Scientist: The target is ribosomal RNA large subunit methyltransferase H from candidate phyla bacteria, possibly just one domain, and the binder is a 67-residue minibinder.

Target: MFKISIICLGKFKEQAYIDLEKEYLKRLSPFGKIKILELPEIGYNKQGEVERVKEKEAELIRKHLPEGAIVILMQENGTLRDSIEFAATLDRLTSLGQELVFVIGSGVGLHPSLMDVANYTFSLSKLTFPHNFARILLLEQIYRAGTIISGKEYHK

Starting design: GVPEARRDAAEAAAFVVQAFADPNDPAYQQRLVDALEREVGRSREPSDLELVLVRLLKERLEYLRSQ

Modelled complex:
Amino acid sequence: MFKISIICLGKFKEQAYIDLEKEYLKRLSPFGKIKILELPEIGYNKQGEVERVKEKEAELIRKHLPEGAIVILMQENGTLRDSIEFAATLDRLTSLGQELVFVIGSGVGLHPSLMDVANYTFSLSKLTFPHNFARILLLEQIYRAGTIISGKEYHK
Amino acid sequence: GVPEARRDAAEAAAFVVQAFADPNDPAYQQRLVDALEREVGRSREPSDLELVLVRLLKERLEYLRSQ
Repeated sequence: MFKISIICLGKFKEQAYIDLEKEYLKRLSPFGKIKILELPEIGYNKQGEVERVKEKEAELIRKHLPEGAIVILMQENGTLRDSIEFAATLDRLTSLGQELVFVIGSGVGLHPSLMDVANYTFSLSKLTFPHNFARILLLEQIYRAGTIISGKEYHK
Repeated sequence: GVPEARRDAAEAAAFVVQAFADPNDPAYQQRLVDALEREVGRSREPSDLELVLVRLLKERLEYLRSQ
């Protein structure tokens, strides 16, 4: 059974994101415990402050990482897996009883220093998506993984 | 150019259609394709990608709720 937390930054503004996230969490409940930890974005008024924002967001993320969890950074340059490979990876990692923590950055991206605490870096696509959409894609991939691991026909 | 920007949005949206695919429901898959083609055909600027994506999210939500 899954033990997954998703740490993300910022709030959804579009109702479609909010409603779809709720639907995924409802449908994921048979596969285990899935939590979303929505941290506040750090605002900035000047373009020159982006690096400082990234640093502050990284500090906030580190503060919320559970001890002993497997930390997975979601980055465009991370390892790309298809749905079958992703499911196999999740099955292997969760069978050890450890919590998986996926980290999705804000629009400014993740500070490189987070690599010091990361176990893996994954990508959902070589394409660039808005960070709010990446959160939905991750939920879809976890949902597919749950159905594949349980032997459901959804993925076929 | 404008044709290149439309192609990039179409590629992103096509990836999303595949990500939401259900091989056991070709009617649903066709609805996703139809929504993609309609929304990309209406897009005039590269910034319209988010609007296309939101439409595909709505189709996904309706499908999940119908299951």

How does it sit?

Colleague: Binder helix 1 lies against the target's L127, F129 and F133 and reaches R144. Helix 3 covers the target helix running from A16 to R27 and also meets P130, F133 and E140. All structures and outcomes here are computed, not measured.

Scientist: The first variant is A12->K + A19->V + L57->V. A12 touches target F129, A19's backbone hydrogen-bonds to target R144, and L57 rests on target A16, Y17, L20, F133 and I136. What happens?

Colleague: Predicted affinity rises, making this the running best. K12 adds target L127 and T128, hydrogen-bonding to the T128 backbone. V19 adds target L137 and E140. V57 gives up I136, and binder A21 loses its bond to R144. Helix 1's wider reach may help, but no swap is isolated.

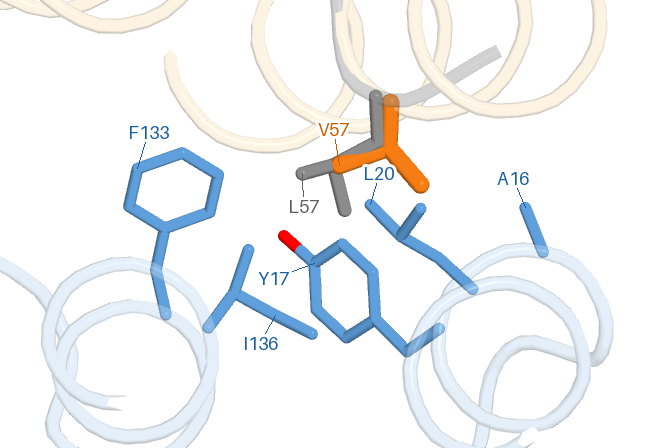
L57->V beside target A16, Y17, L20, F133 and I136, with the old side chain gray, the new one orange and target residues blue. Only one of the repeated predictions is pictured each time, with dashes for its possible hydrogen bonds; some don't hold up in repeat predictions, and the text doesn't count them.

Scientist: What about E11->L + L53->R? E11 leans on target L127, and L53 on target P130 and F133.

Colleague: Predicted affinity falls sharply, with no reliable pose. Arginine may suit that nonpolar patch poorly, though either swap could be responsible.

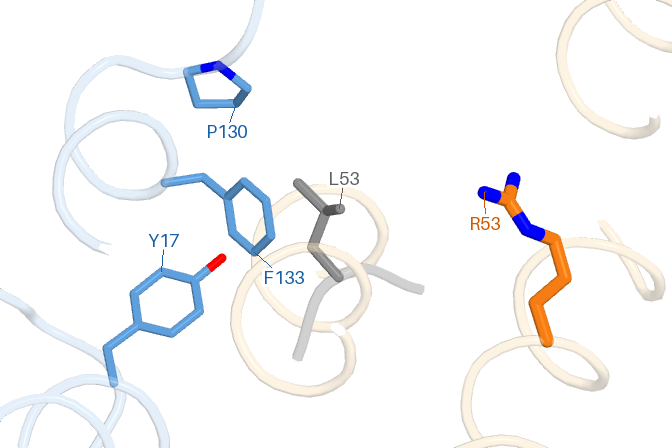
L53->R laid onto the earlier pose, near target Y17, P130 and F133.

Scientist: Take V54->R + R60->I. V54 touches target E14. R60 lies on target L20, hydrogen-bonds to Y24 and Y154, and forms a salt bridge with E140.

Colleague: The variant is inferior by the score. R54 gains a salt bridge to E14, and binder F20 gains nonpolar contacts, but I60 keeps only L20. Losing arginine's polar network probably outweighs those gains.

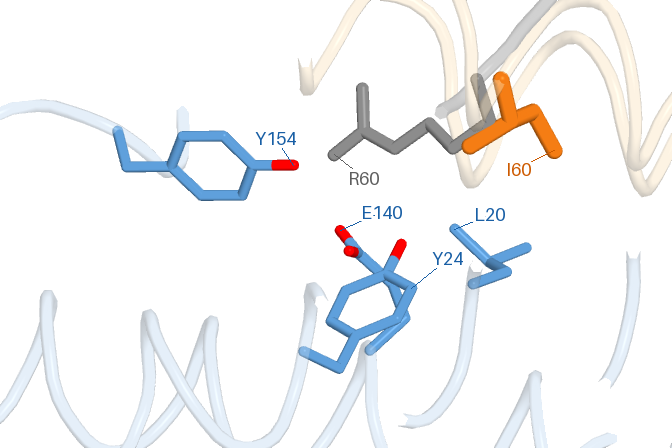
R60->I with target L20, Y24, E140 and Y154.

Scientist: And E50->V + V57->Y + K58->I? E50 hydrogen-bonds to target Y17, V57 sits among target A16, Y17, L20 and F133, and K58 touches target A16.

Colleague: The predicted effect is strongly negative, and the binder has no trustworthy placement. Tyrosine might crowd valine's niche, and V50 cannot make the side-chain hydrogen bond, but the causes are entangled.

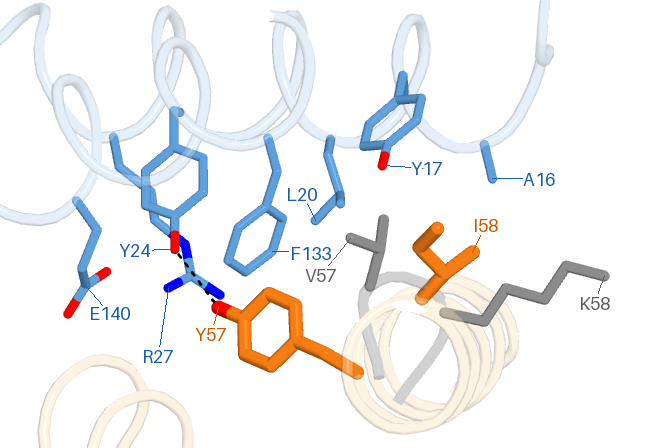
V57->Y + K58->I with target A16, Y17, L20, Y24, R27, F133 and E140.

Scientist: How does E11->D do alone, where the glutamate rests against target L127?

Colleague: It is predicted to be very harmful. The pose shifts, D11 only grazes L127, and binder V19 leaves target L137. The charge is unchanged, so glutamate's extra reach or its greater preference for helices may matter.

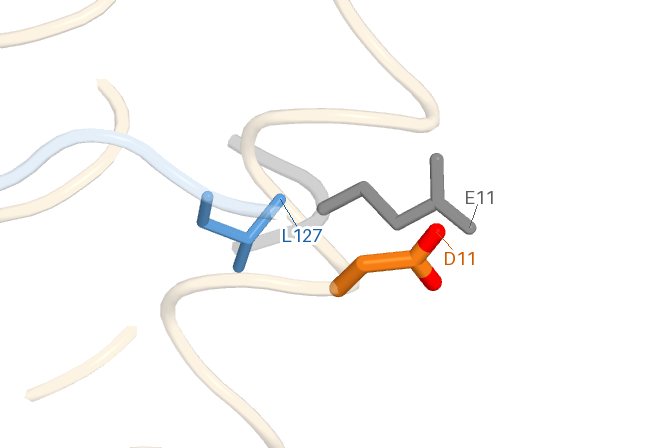
E11->D near target L127, with the old binder laid onto the new pose.

Scientist: L49 only brushes target P130. What does L49->I do?

Colleague: It is predicted to be harmless, with no real gain, so the running best stays. I49 has no lasting target contact, and binder K12 packs less against target T128. Leucine apparently contributes little here.

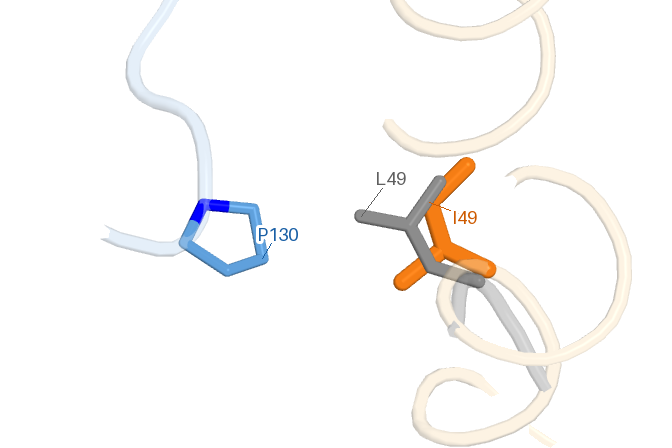
L49->I near target P130.

Scientist: And V54->L, at the valine touching target E14?

Colleague: Predicted affinity falls steeply, and no dependable pose emerges. The contacts don't explain it. Size alone seems insufficient, since the variant with the longer R54 keeps a pose.

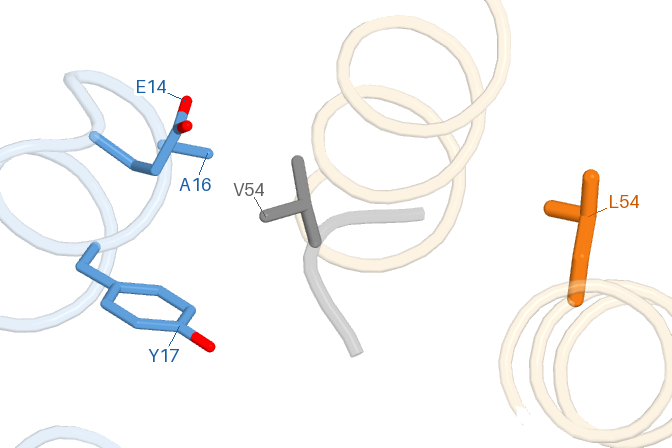
V54->L laid onto the earlier pose, near target E14, A16 and Y17.

Scientist: What of L53->M, where leucine covers target P130 and F133?

Colleague: Predicted affinity holds about level, and the swap isn't kept. M53 retains F133 and trades P130 for F129, while binder F20 picks up target I136. One flexible nonpolar side chain seems able to replace the other.

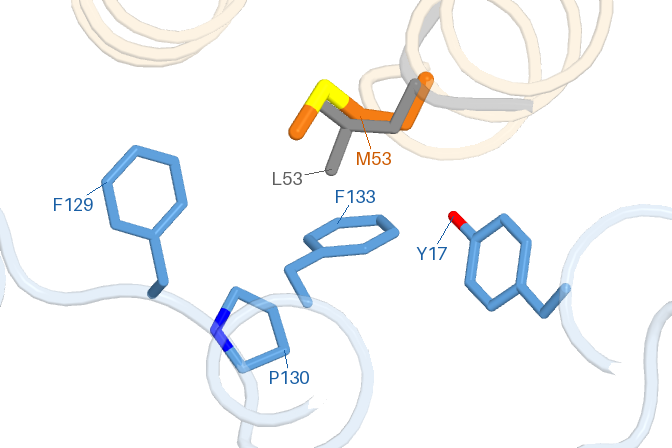
L53->M with target Y17, F129, P130 and F133.

Scientist: Suppose they are combined as L49->F + L53->M. L49 skims target P130, and L53 lies on P130 and F133.

Colleague: The predicted effect is neutral, so neither carries forward. F49 reaches target F129, while M53 holds only F133. The ring may simply take over surface that methionine otherwise covers.

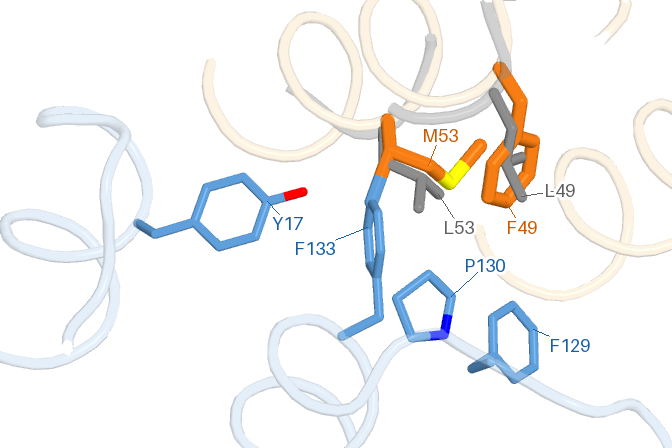
L49->F + L53->M with target Y17, F129, P130 and F133.

Scientist: Consider A21->M + R60->L. A21 hardly meets target R144, while R60 engages target L20, Y24, E140 and Y154.

Colleague: That pair is predicted to be harmful. M21 remains marginal, and L60 keeps only L20, although binder F20 again packs more widely. Both variants with a nonpolar residue at 60 lose ground, suggesting that the salt bridge and hydrogen bonds matter, though neither isolates the swap.

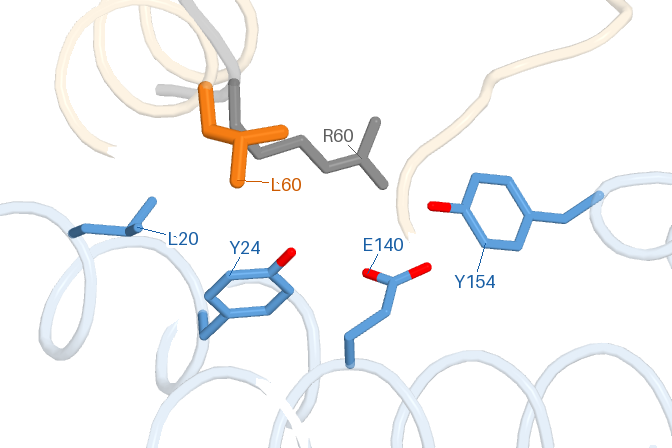
R60->L with target L20, Y24, E140 and Y154.

Scientist: How about F15->T + L61->N? F15 lies across target S125, L127 and F129, and L61 across target D19, L20 and E23.

Colleague: The result is far inferior by the score, without a credible pose. Both swaps put smaller, polar side chains in place of hydrophobic ones, plausibly weakening the packing of both helices.

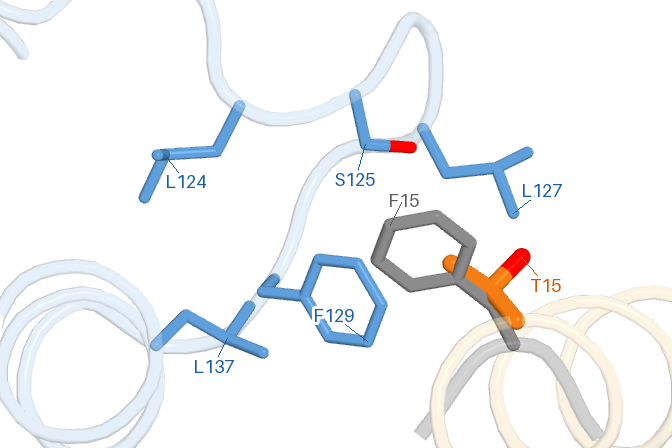
F15->T with target L124, S125, L127, F129 and L137.

Scientist: Then F20->N + V57->L? Binder F20 lightly touches target Y24, F133 and I136, and V57 contacts target A16, Y17, L20 and F133.

Colleague: Predicted affinity falls a long way, and the pose becomes uncertain. The starting design accommodates L57, so suspicion leans toward N20. The phenylalanine may seal a nonpolar region or support the binder's fold.

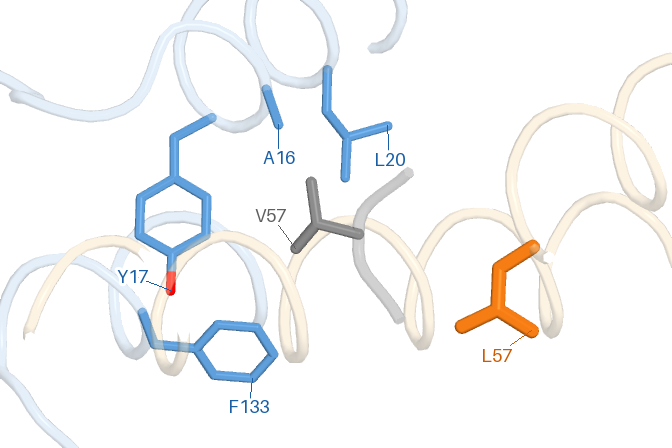
V57->L laid onto the earlier pose, near target A16, Y17, L20 and F133.

Scientist: What comes of K12->L + L49->F? K12 runs along target L127, T128 and F129 and bonds to the T128 backbone, while L49 just reaches target P130.

Colleague: The predicted effect is heavily negative, with no settled pose. F49 is tolerated alongside M53, which makes L12 the likelier cause. Leucine cannot supply lysine's hydrogen bond, although the starting alanine holds a pose without it.

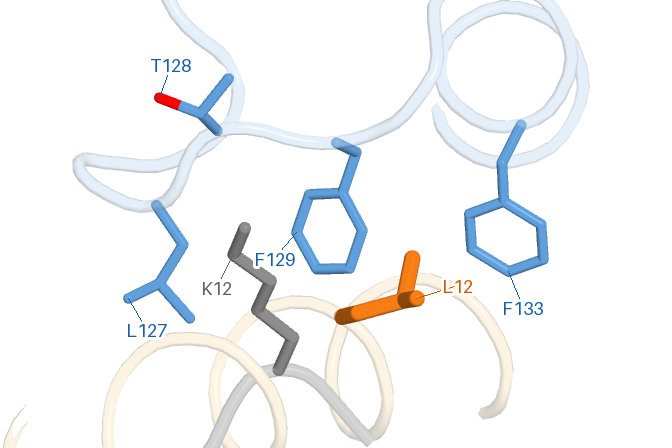
K12->L laid onto the earlier pose, near target L127, T128, F129 and F133.

Scientist: Now N24->D + E39->G. N24, in a loop, grazes target E153, and E39, in helix 2, makes no regular target contact.

Colleague: This variant is superior by the score and becomes the running best. D24 lies lightly against target K156, and G39 stays off the interface. Binder E50 gains target P130, while V19 loses target L137. Attraction between aspartate and lysine may help, but the contact is faint and G39 could contribute.

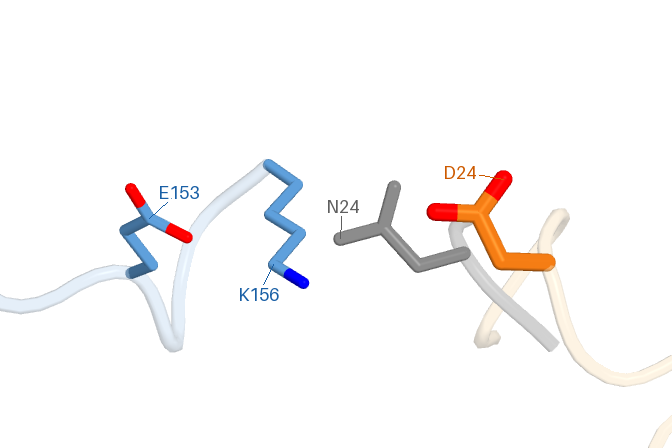
N24->D with target E153 and K156.

Scientist: From there, what about V19->I + L61->V? V19's backbone bonds to target R144, and L61 packs along the target helix around L20.

Colleague: They are predicted to be severely harmful, leaving no convincing pose. Valine may be too short at 61, consistent with the N61 variant, or isoleucine too bulky at 19. Neither is tested alone.

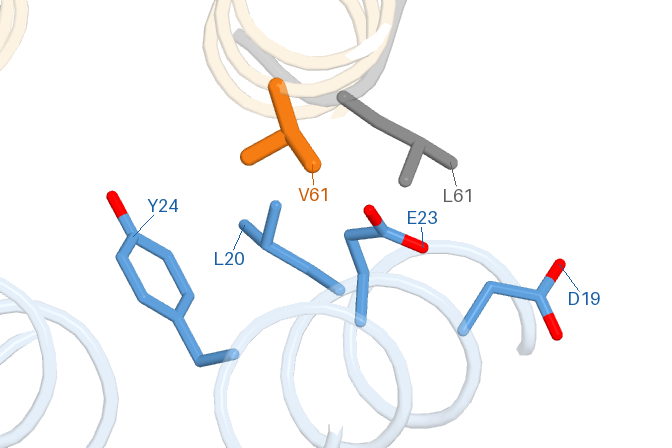
L61->V with target D19, L20, E23 and Y24.

Scientist: And F15->M + E50->D + L64->M? F15 contacts target S125, L127 and F129, and E50 target P130. L64 lies on target E23, Y24 and R27, its backbone bonding to R27.

Colleague: Predicted affinity falls drastically, and the binder cannot be placed with confidence. Each swap looks conservative, but together they reshape separate contact patches, so the cause is unresolved.

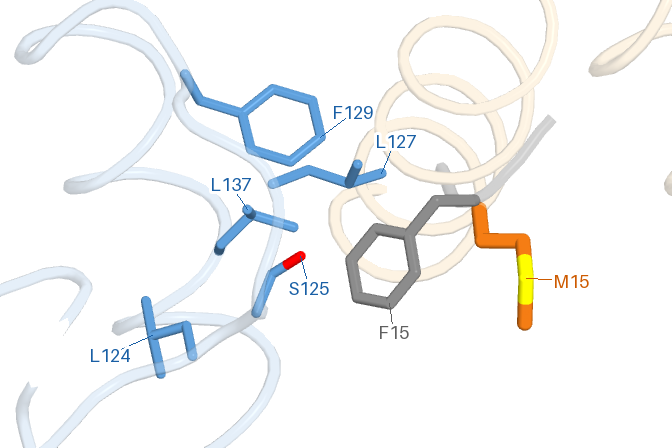
F15->M laid onto the earlier pose, near target L124, S125, L127, F129 and L137.

Scientist: L36, in helix 2, has no persistent contact with the target. What does L36->A do?

Colleague: It is predicted to be helpful and joins the running best. A36 also stays off the interface, while binder F20 gains target F133 and E50 loses target P130. The effect is presumably indirect, perhaps through how the binder's helices settle together.

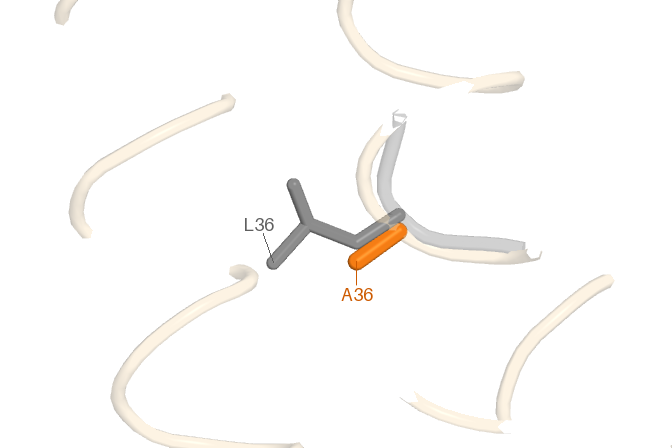
L36->A, with no target residue close enough to draw.

Scientist: What about F15->L? The ring now touches target S125, L127, F129 and L137.

Colleague: The variant is about equal by the score and isn't adopted. L15 keeps L127 and F129 but loses the others, suggesting that nonpolar cover of those residues matters more than an aromatic ring.

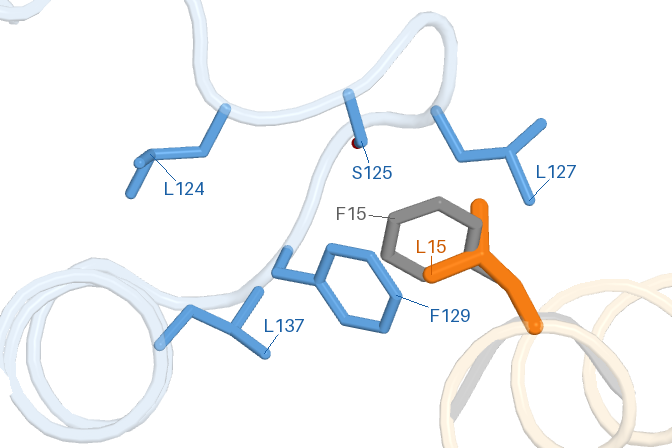
F15->L with target L124, S125, L127, F129 and L137.

Scientist: Which design is best overall?

Colleague: The one carrying A12->K + A19->V + N24->D + L36->A + E39->G + L57->V. Its predicted affinity is far above the start's, and its interface is confidently modelled.

Final design: GVPEARRDAAEKAAFVVQVFADPDDPAYQQRLVDAAERGVGRSREPSDLELVLVRLVKERLEYLRSQ

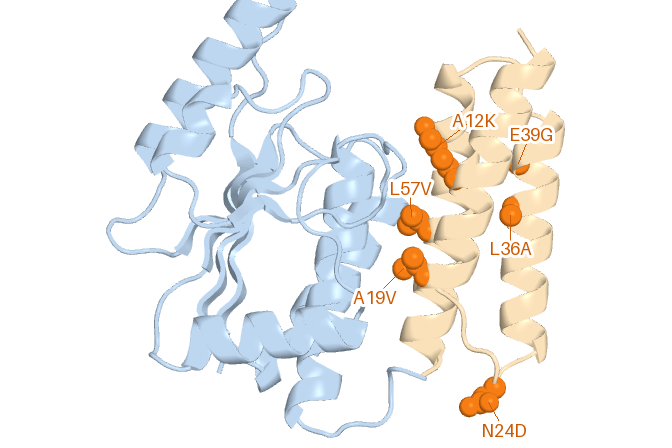
The whole final complex, with the target pale blue, the binder pale orange and side chains that differ from the start as orange spheres.

Scientist: So what does this target want from a binder?

Colleague: The predictions favor a nonpolar center over target L127, F129, F133 and L20. On helix 1, that means phenylalanine or leucine at 15, with V16 and F20. On helix 3, it means leucine or methionine at 53, valine at 57, and leucines at 61 and 64.

Around that center, they favor polar partners. Binder K12 bonds to the target T128 backbone, E50 to target Y17, and the V19 backbone to target R144. Binder R60 reaches target E140 and Y154, and in the final model D22 and D24 form salt bridges with target K156. Position 49 is permissive, and alanine is preferred to leucine at 36, away from the interface.

The clearest predicted penalties come from shortening E11 to aspartate and changing V54 to leucine. With less certainty, since these swaps come in groups, the predictions also argue against nonpolar replacements for K12 or R60, polar or charged residues in the center, a bulky ring at 57, and shorter side chains at 61.